The target is a bacteriophage protein from the Rhizobium/Agrobacterium group: MSEFEINDVKYRAEQLDAMQQFHVARRIAPVIAVVPNVLKSIKGDIGALQPLLEIVGKMPDDDVNYIISECMSVVYRLDGPGYVRVWTRGTNKPMFADMDMTVLLRIVFQVVSDNLLPFMSAGQQASPDQKPA

The starting design is an 81-residue minibinder: NKKEEKKEEKKVKKELKEFLKEVEEFLKKERKKGMSEELFEQGMILRNFFDKIIDKVSKKQAKVLFLILIIAIIVIIYMSN

Predicted starting complex, target first:
Amino acid sequence: MSEFEINDVKYRAEQLDAMQQFHVARRIAPVIAVVPNVLKSIKGDIGALQPLLEIVGKMPDDDVNYIISECMSVVYRLDGPGYVRVWTRGTNKPMFADMDMTVLLRIVFQVVSDNLLPFMSAGQQASPDQKPA
Amino acid sequence: NKKEEKKEEKKVKKELKEFLKEVEEFLKKERKKGMSEELFEQGMILRNFFDKIIDKVSKKQAKVLFLILIIAIIVIIYMSN
Repeated sequence: MSEFEINDVKYRAEQLDAMQQFHVARRIAPVIAVVPNVLKSIKGDIGALQPLLEIVGKMPDDDVNYIISECMSVVYRLDGPGYVRVWTRGTNKPMFADMDMTVLLRIVFQVVSDNLLPFMSAGQQASPDQKPA
Repeated sequence: NKKEEKKEEKKVKKELKEFLKEVEEFLKKERKKGMSEELFEQGMILRNFFDKIIDKVSKKQAKVLFLILIIAIIVIIYMSN
């Protein structure tokens, strides 16, 4: 559970459950895997970015939408007397008009950061049932 | 249809450029907190590349690009700690 503020609006994010963490982490793992090597080489060769650009070209919209939707699904914001959900599954839209793309990205950053750090440690050990088909 | 799609794309790209400014501010703060000069420079180069290409990519590609940027920033934080 984390609390944060964006544009004077108070947000609260619960933790992703184990299945959500697993499926989100599985989809972002390819990016995590290449970033350190990209950074090490980026000063000497801008071509070092090619693995990231390949992911941009190949990542299905469904994976992108899944990551965003699952992250947003655990987020609430203070609205009047209490906290209200910011997202309804299947809409692919925020429930509040002032939540533009920057707000969405800041929220996703917070949720992934909160759940990614534990998974980065666990990801080194990889779940036995995560085998590719 | 084209008109609405182009208007939305322009709006999203403007918002993403604002997010890139926030990324720059974030990296500067992390440098003050003790992030290495090397990692700071690497992160800034990545951020600046995204800034150069944002106007050249489609709205779909921009969504993926910035999701990747977020994940990269998180990795940078992990490497800094």

The site is largely helical and hydrophobic. Binder helix 3 lies along target Val31, Val56, Leu105 and Phe109, while helix 1 reaches target Met101 and Arg106, and helix 2 meets target Ile42 and Lys43.

All structures and binding outcomes here are computed rather than measured. Each step mutates the parent sequence, meaning the best design so far, and only improvements are carried forward.

Q: Does V64K tend to improve or spoil binding?

A: It is predicted to improve it. Binder Val64 packs against target Val56, Met59 and Val64. Lysine keeps much of that packing, hydrogen-bonds to the backbone of target Val56 and Met59, and forms a salt bridge with target Asp61. Its long stem and charged tip probably suit this partly polar spot. V64K enters the parent sequence.

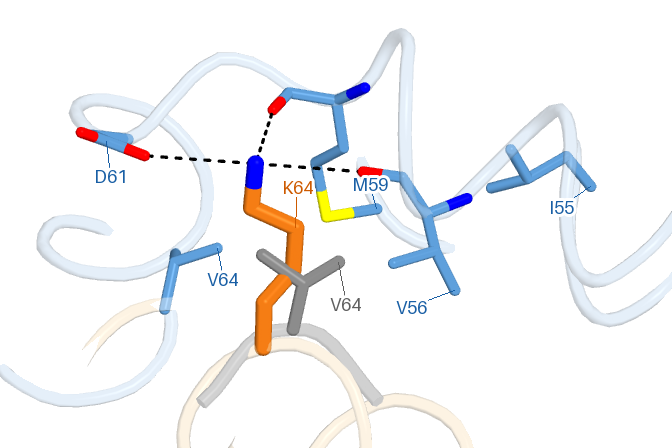
V64K beside target Val56, Met59 and Asp61, with the old side chain gray, the new one orange and target residues blue. Dashes in these pictures mark polar contacts in a single prediction; a bond that most other predictions lack is treated as absent in the text.

Q: Do I68V and Y78L make a better or a worse binder?

A: Neither; predicted binding stays comparable. Valine loses target Ile55 but keeps Val31, Leu52 and Val56. Leucine gives up tyrosine's hydrogen bonds while still resting on target Leu117, Met120 and Ser121.

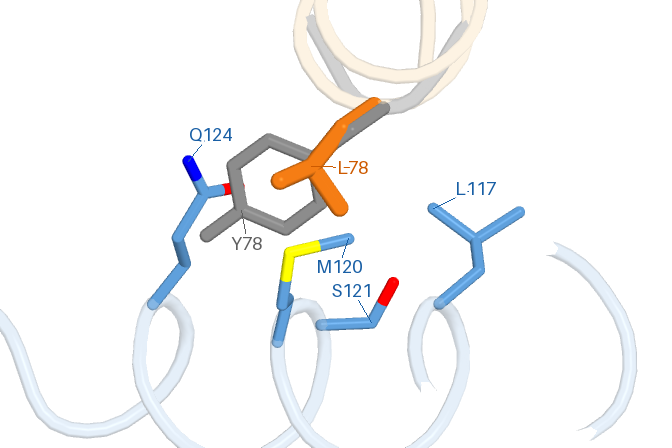
Y78L with target Leu117, Met120, Ser121 and Gln124.

Q: True or false: K63M with I70Y strengthens binding.

A: False; predicted binding gets far weaker. Methionine keeps only target Met101, losing lysine's hydrogen bond to target Asn65. Tyrosine retains target Leu105 and Phe109 but loses Val108. The ring may be too bulky here, though neither mutation is tested alone.

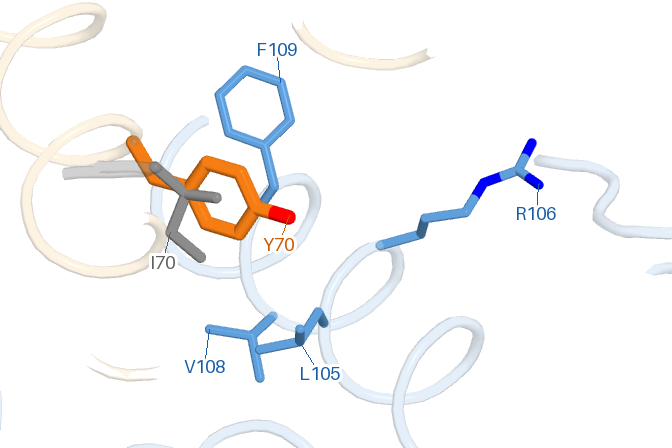
I70Y with target Leu105, Val108 and Phe109.

Q: Is Y78K harmful or helpful?

A: Neither, according to the prediction. Lysine stays against target Met120 and Ser121 without tyrosine's hydrogen bonds to target Met120 and Gln124, suggesting that those bonds add little.

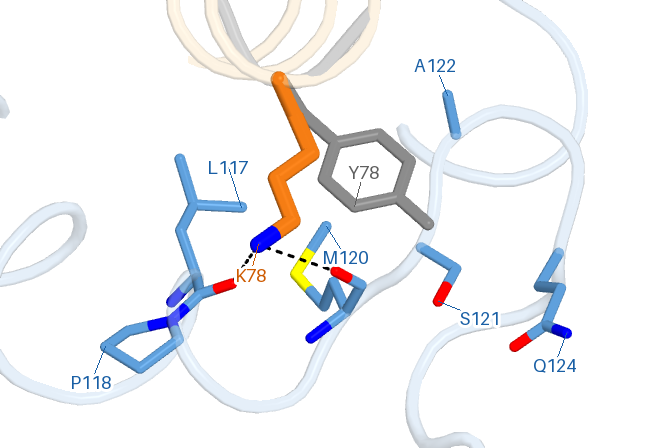
Y78K with target Met120, Ser121 and Gln124.

Q: Do L16R and F49M improve or worsen binding?

A: They are predicted to worsen it. Arginine loses leucine's contact with target Met101. Methionine leaves target Leu53 and reaches toward Ile42, Gly44 and Asp45, while the salt bridges to target Lys43 disappear. Either mutation could be responsible.

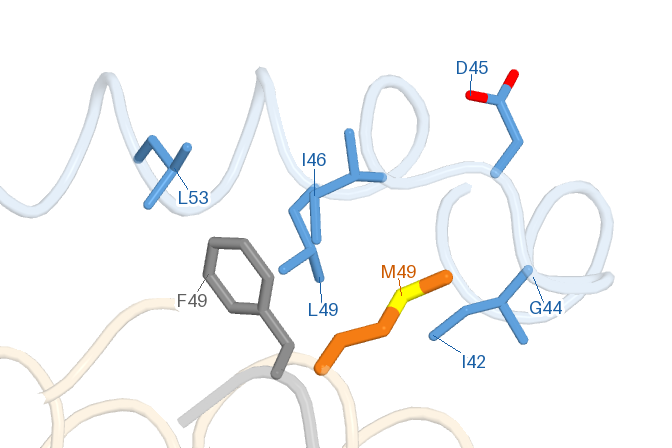
F49M with target Ile42, Ile46, Leu49 and Leu53.

Q: Do L39V and K64S tend to improve or spoil binding?

A: They are expected to spoil it. Binder Leu39 only grazes the target, and valine makes no lasting contact. Serine loses lysine's backbone hydrogen bonds and its salt bridge to target Asp61, which seems the likelier cause.

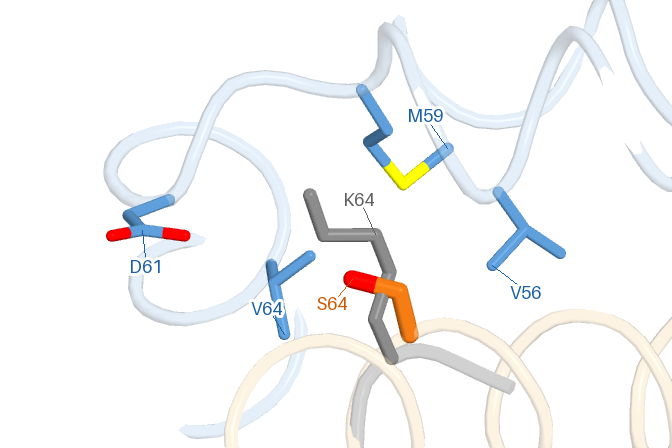
K64S with target Val56, Met59 and Asp61.

Q: Does I68Q make a better or a worse binder?

A: A far worse binder, as modelled. Glutamine still meets target Val31, Ile55 and Val56 but loses Leu52, and the salt bridges to target Lys43 vanish. Placing a polar amide among hydrophobic side chains, without a hydrogen-bond partner, is probably costly.

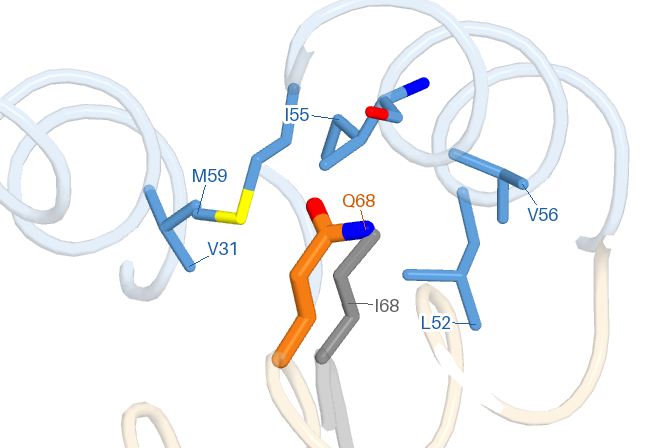
I68Q with target Val31, Leu52, Ile55 and Val56.

Q: True or false: E15Q with F19Y strengthens binding.

A: False; predicted binding is essentially unchanged. Glutamine removes a negative charge near target Asp100 and hydrogen-bonds to the backbone of target Met101. Tyrosine, like phenylalanine, touches target Thr102, Leu105 and Arg106. Elsewhere, binder Lys60 loses its salt bridge to target Asp61.

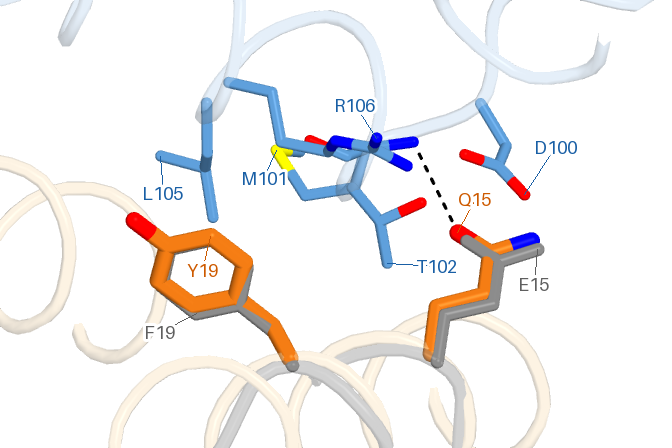
F19Y and E15Q with target Asp100, Met101, Leu105 and Arg106.

Q: Is M79L harmful or helpful?

A: Apparently neither, in the prediction. Methionine touches target Pro36 and Leu39, whereas leucine reaches only the proline, so the extra reach seems dispensable.

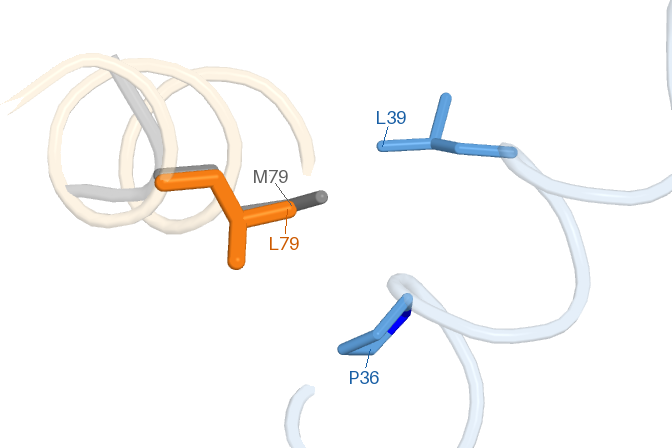
M79L with target Pro36 and Leu39.

Q: Do E15Q and L39E improve or worsen binding?

A: Neither; the computed effect looks neutral. Glutamine again removes the like-charge pairing with target Asp100 and bonds to the backbone of target Met101. Binder Glu39 has no stable target contact, and its neighbor Glu38 loses a salt bridge to target Lys43.

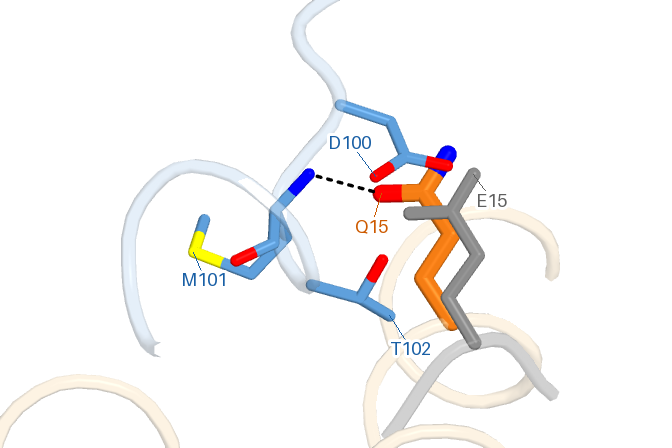
E15Q with target Asp100, Met101 and Thr102.

Q: Does L46F tend to improve or spoil binding?

A: It is predicted to spoil it. Leucine touches target Ile42, and phenylalanine adds target Leu39, Leu49 and Leu52. The wider contact does not explain the decline, though the larger ring may fit awkwardly.

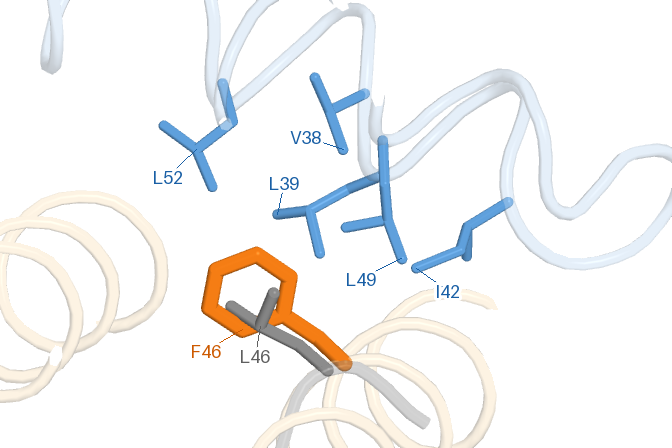
L46F with target Leu39, Ile42, Leu49 and Leu52.

Q: Do F26I and K63I make a better or a worse binder?

A: A better binder, as modelled. Binder Ile26 settles against target Phe109, which phenylalanine only brushes. Binder Ile63 keeps target Met101 but drops lysine's other contacts, while binder Glu15 gains packing and a backbone hydrogen bond with that methionine. A better hydrophobic fit is plausible, but the credit cannot be divided. Both mutations join the parent sequence.

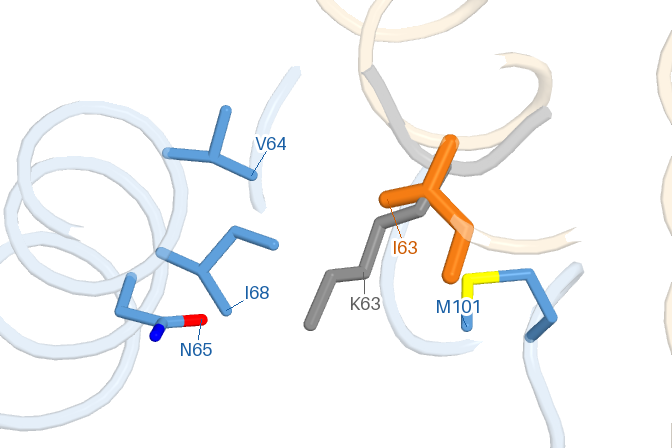
K63I with target Val64, Asn65, Ile68 and Met101.

Q: True or false: I68V with I70T strengthens binding.

A: True, predicted binding improves. Both side chains shrink, with binder Val68 keeping only target Val31 and Val56, and binder Thr70 only target Phe109. Elsewhere, binder Glu15 gains a backbone hydrogen bond to target Thr102, and binder Lys64 packs against target Met59. Perhaps the slimmer pair lets the binder seat better. Both mutations are carried forward.

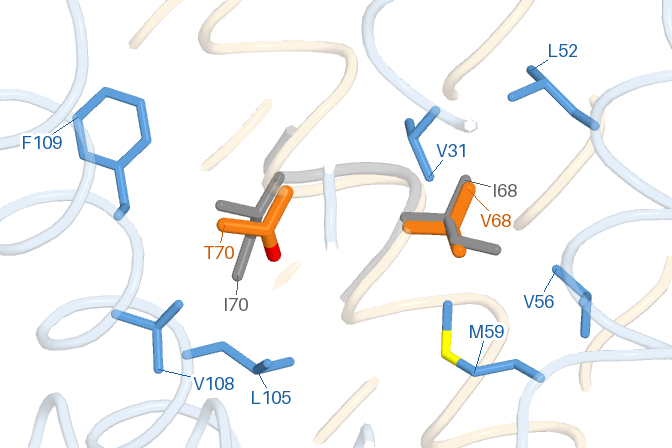
I68V and I70T with target Val31, Val56, Leu105 and Phe109.

Q: Is E15Q alone harmful or helpful?

A: Neither, by the prediction. Glutamine keeps glutamate's packing and hydrogen bonds around target Asp100, Met101 and Thr102. Repulsion from that aspartate therefore seems to cost little.

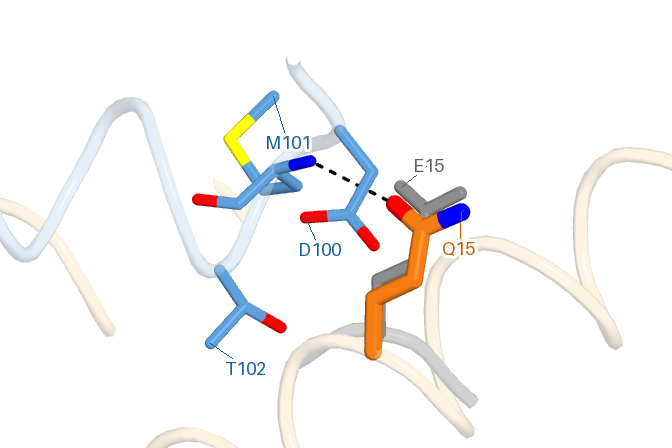
E15Q with target Asp100, Met101 and Thr102.

Q: Does I74V improve or worsen binding?

A: Neither; it is modelled as neutral. Valine holds on to target Phe109 and Val112 and trades target Met120 for Ser113 and Leu117. Either branched hydrophobic residue appears adequate.

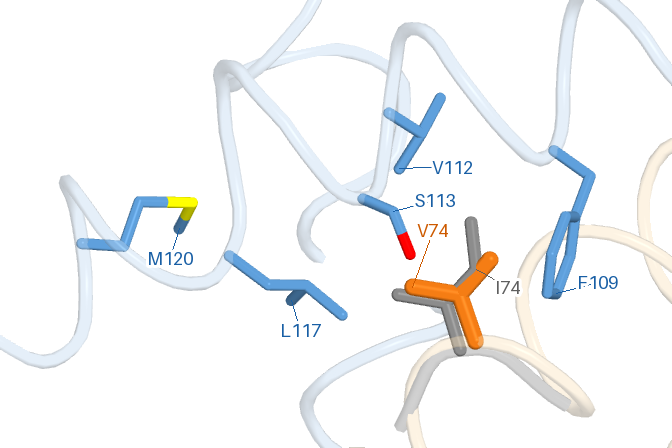
I74V with target Phe109, Val112, Ser113, Leu117 and Met120.

Q: Do E15Q and M79L together tend to improve or spoil binding?

A: They are predicted to do neither. Glutamine preserves the hydrogen bonds to target Met101 and Thr102, and leucine keeps target Pro36 while losing target Leu39, just as each does alone.

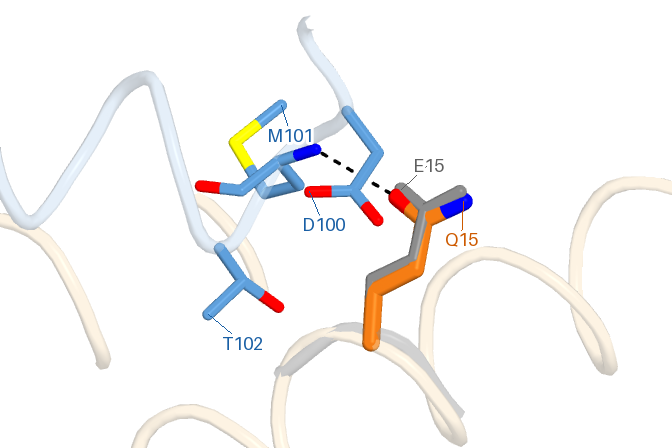
E15Q beside target Asp100, Met101 and Thr102.

Q: Do F66W and V68A make a better or a worse binder?

A: A worse binder, as computed. Tryptophan rests on target Leu105, as phenylalanine does, but alanine scarcely reaches target Val31 and Val56, where valine packs. An underfilled patch is a likely cause, although tryptophan may contribute.

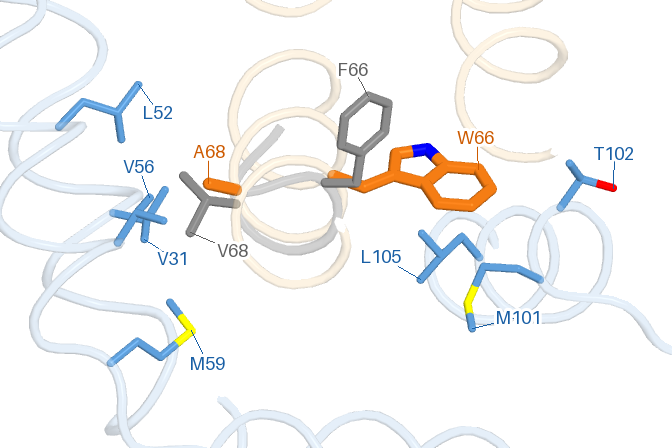
V68A and F66W with target Val31, Val56 and Leu105.

Q: True or false: D51E with Y78K strengthens binding.

A: False; expected binding is essentially unchanged. Neither acidic residue at binder position 51 makes lasting contact with the target. Lysine adds target Leu117 and Ser121 to tyrosine's contact with target Met120, without apparent benefit.

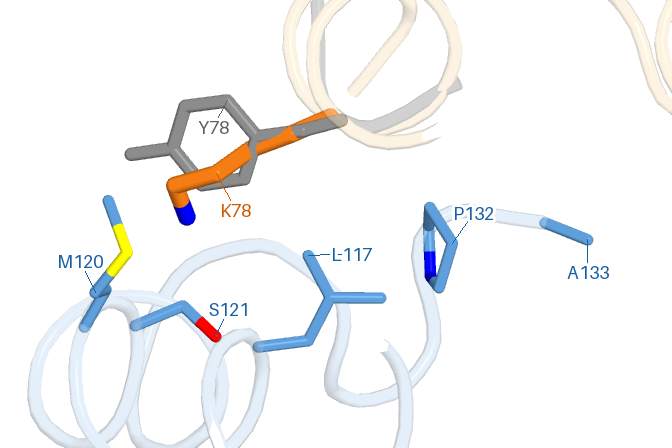
Y78K with target Leu117, Met120 and Ser121.

Q: Is Y78N harmful or helpful?

A: Neither, the prediction suggests. Asparagine leaves target Met120, touches target Leu117 and hydrogen-bonds to target Ser121. This position seems to accept quite different chemistry.

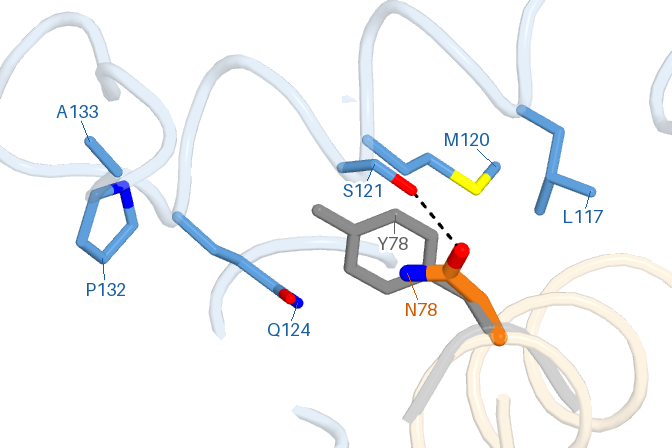
Y78N with target Leu117, Met120 and Ser121.

The best design carries F26I, K63I, V64K, I68V and I70T, and is predicted to bind far better than the start, with a confidently modelled interface: NKKEEKKEEKKVKKELKEFLKEVEEILKKERKKGMSEELFEQGMILRNFFDKIIDKVSKKQAIKLFLVLTIAIIVIIYMSN

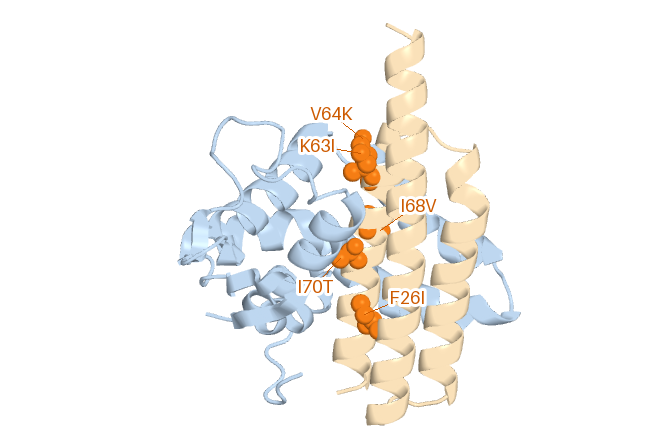
The final complex, with the target pale blue, the binder pale orange and side chains that differ from the start as orange spheres.

The predictions favor a mostly hydrophobic helix 3, with binder Leu67, Val68, Ile71, Ile74 and Val75 covering the target's nonpolar surface. Binder Phe19, Leu46 and Phe49 pack alongside, and binder Glu22 and Glu41 pair with target Arg106 and Lys43. The clearest single gain is lysine at binder position 64, facing target Asp61.

On the binder, position 68 does best with a medium-sized hydrophobic side chain. Ile26 with Ile63, and Val68 with Thr70, are favored as pairs, while positions 15, 74, 78 and 79 tolerate the alternatives tried.

The predictions argue against glutamine at binder position 68 and phenylalanine at 46. Serine at 64, alanine at 68, tyrosine at 70, arginine at 16 and methionine at 49 are also suspect, though each appears only alongside another mutation. Overall, matching size and polarity to each patch seems to matter more than adding contacts.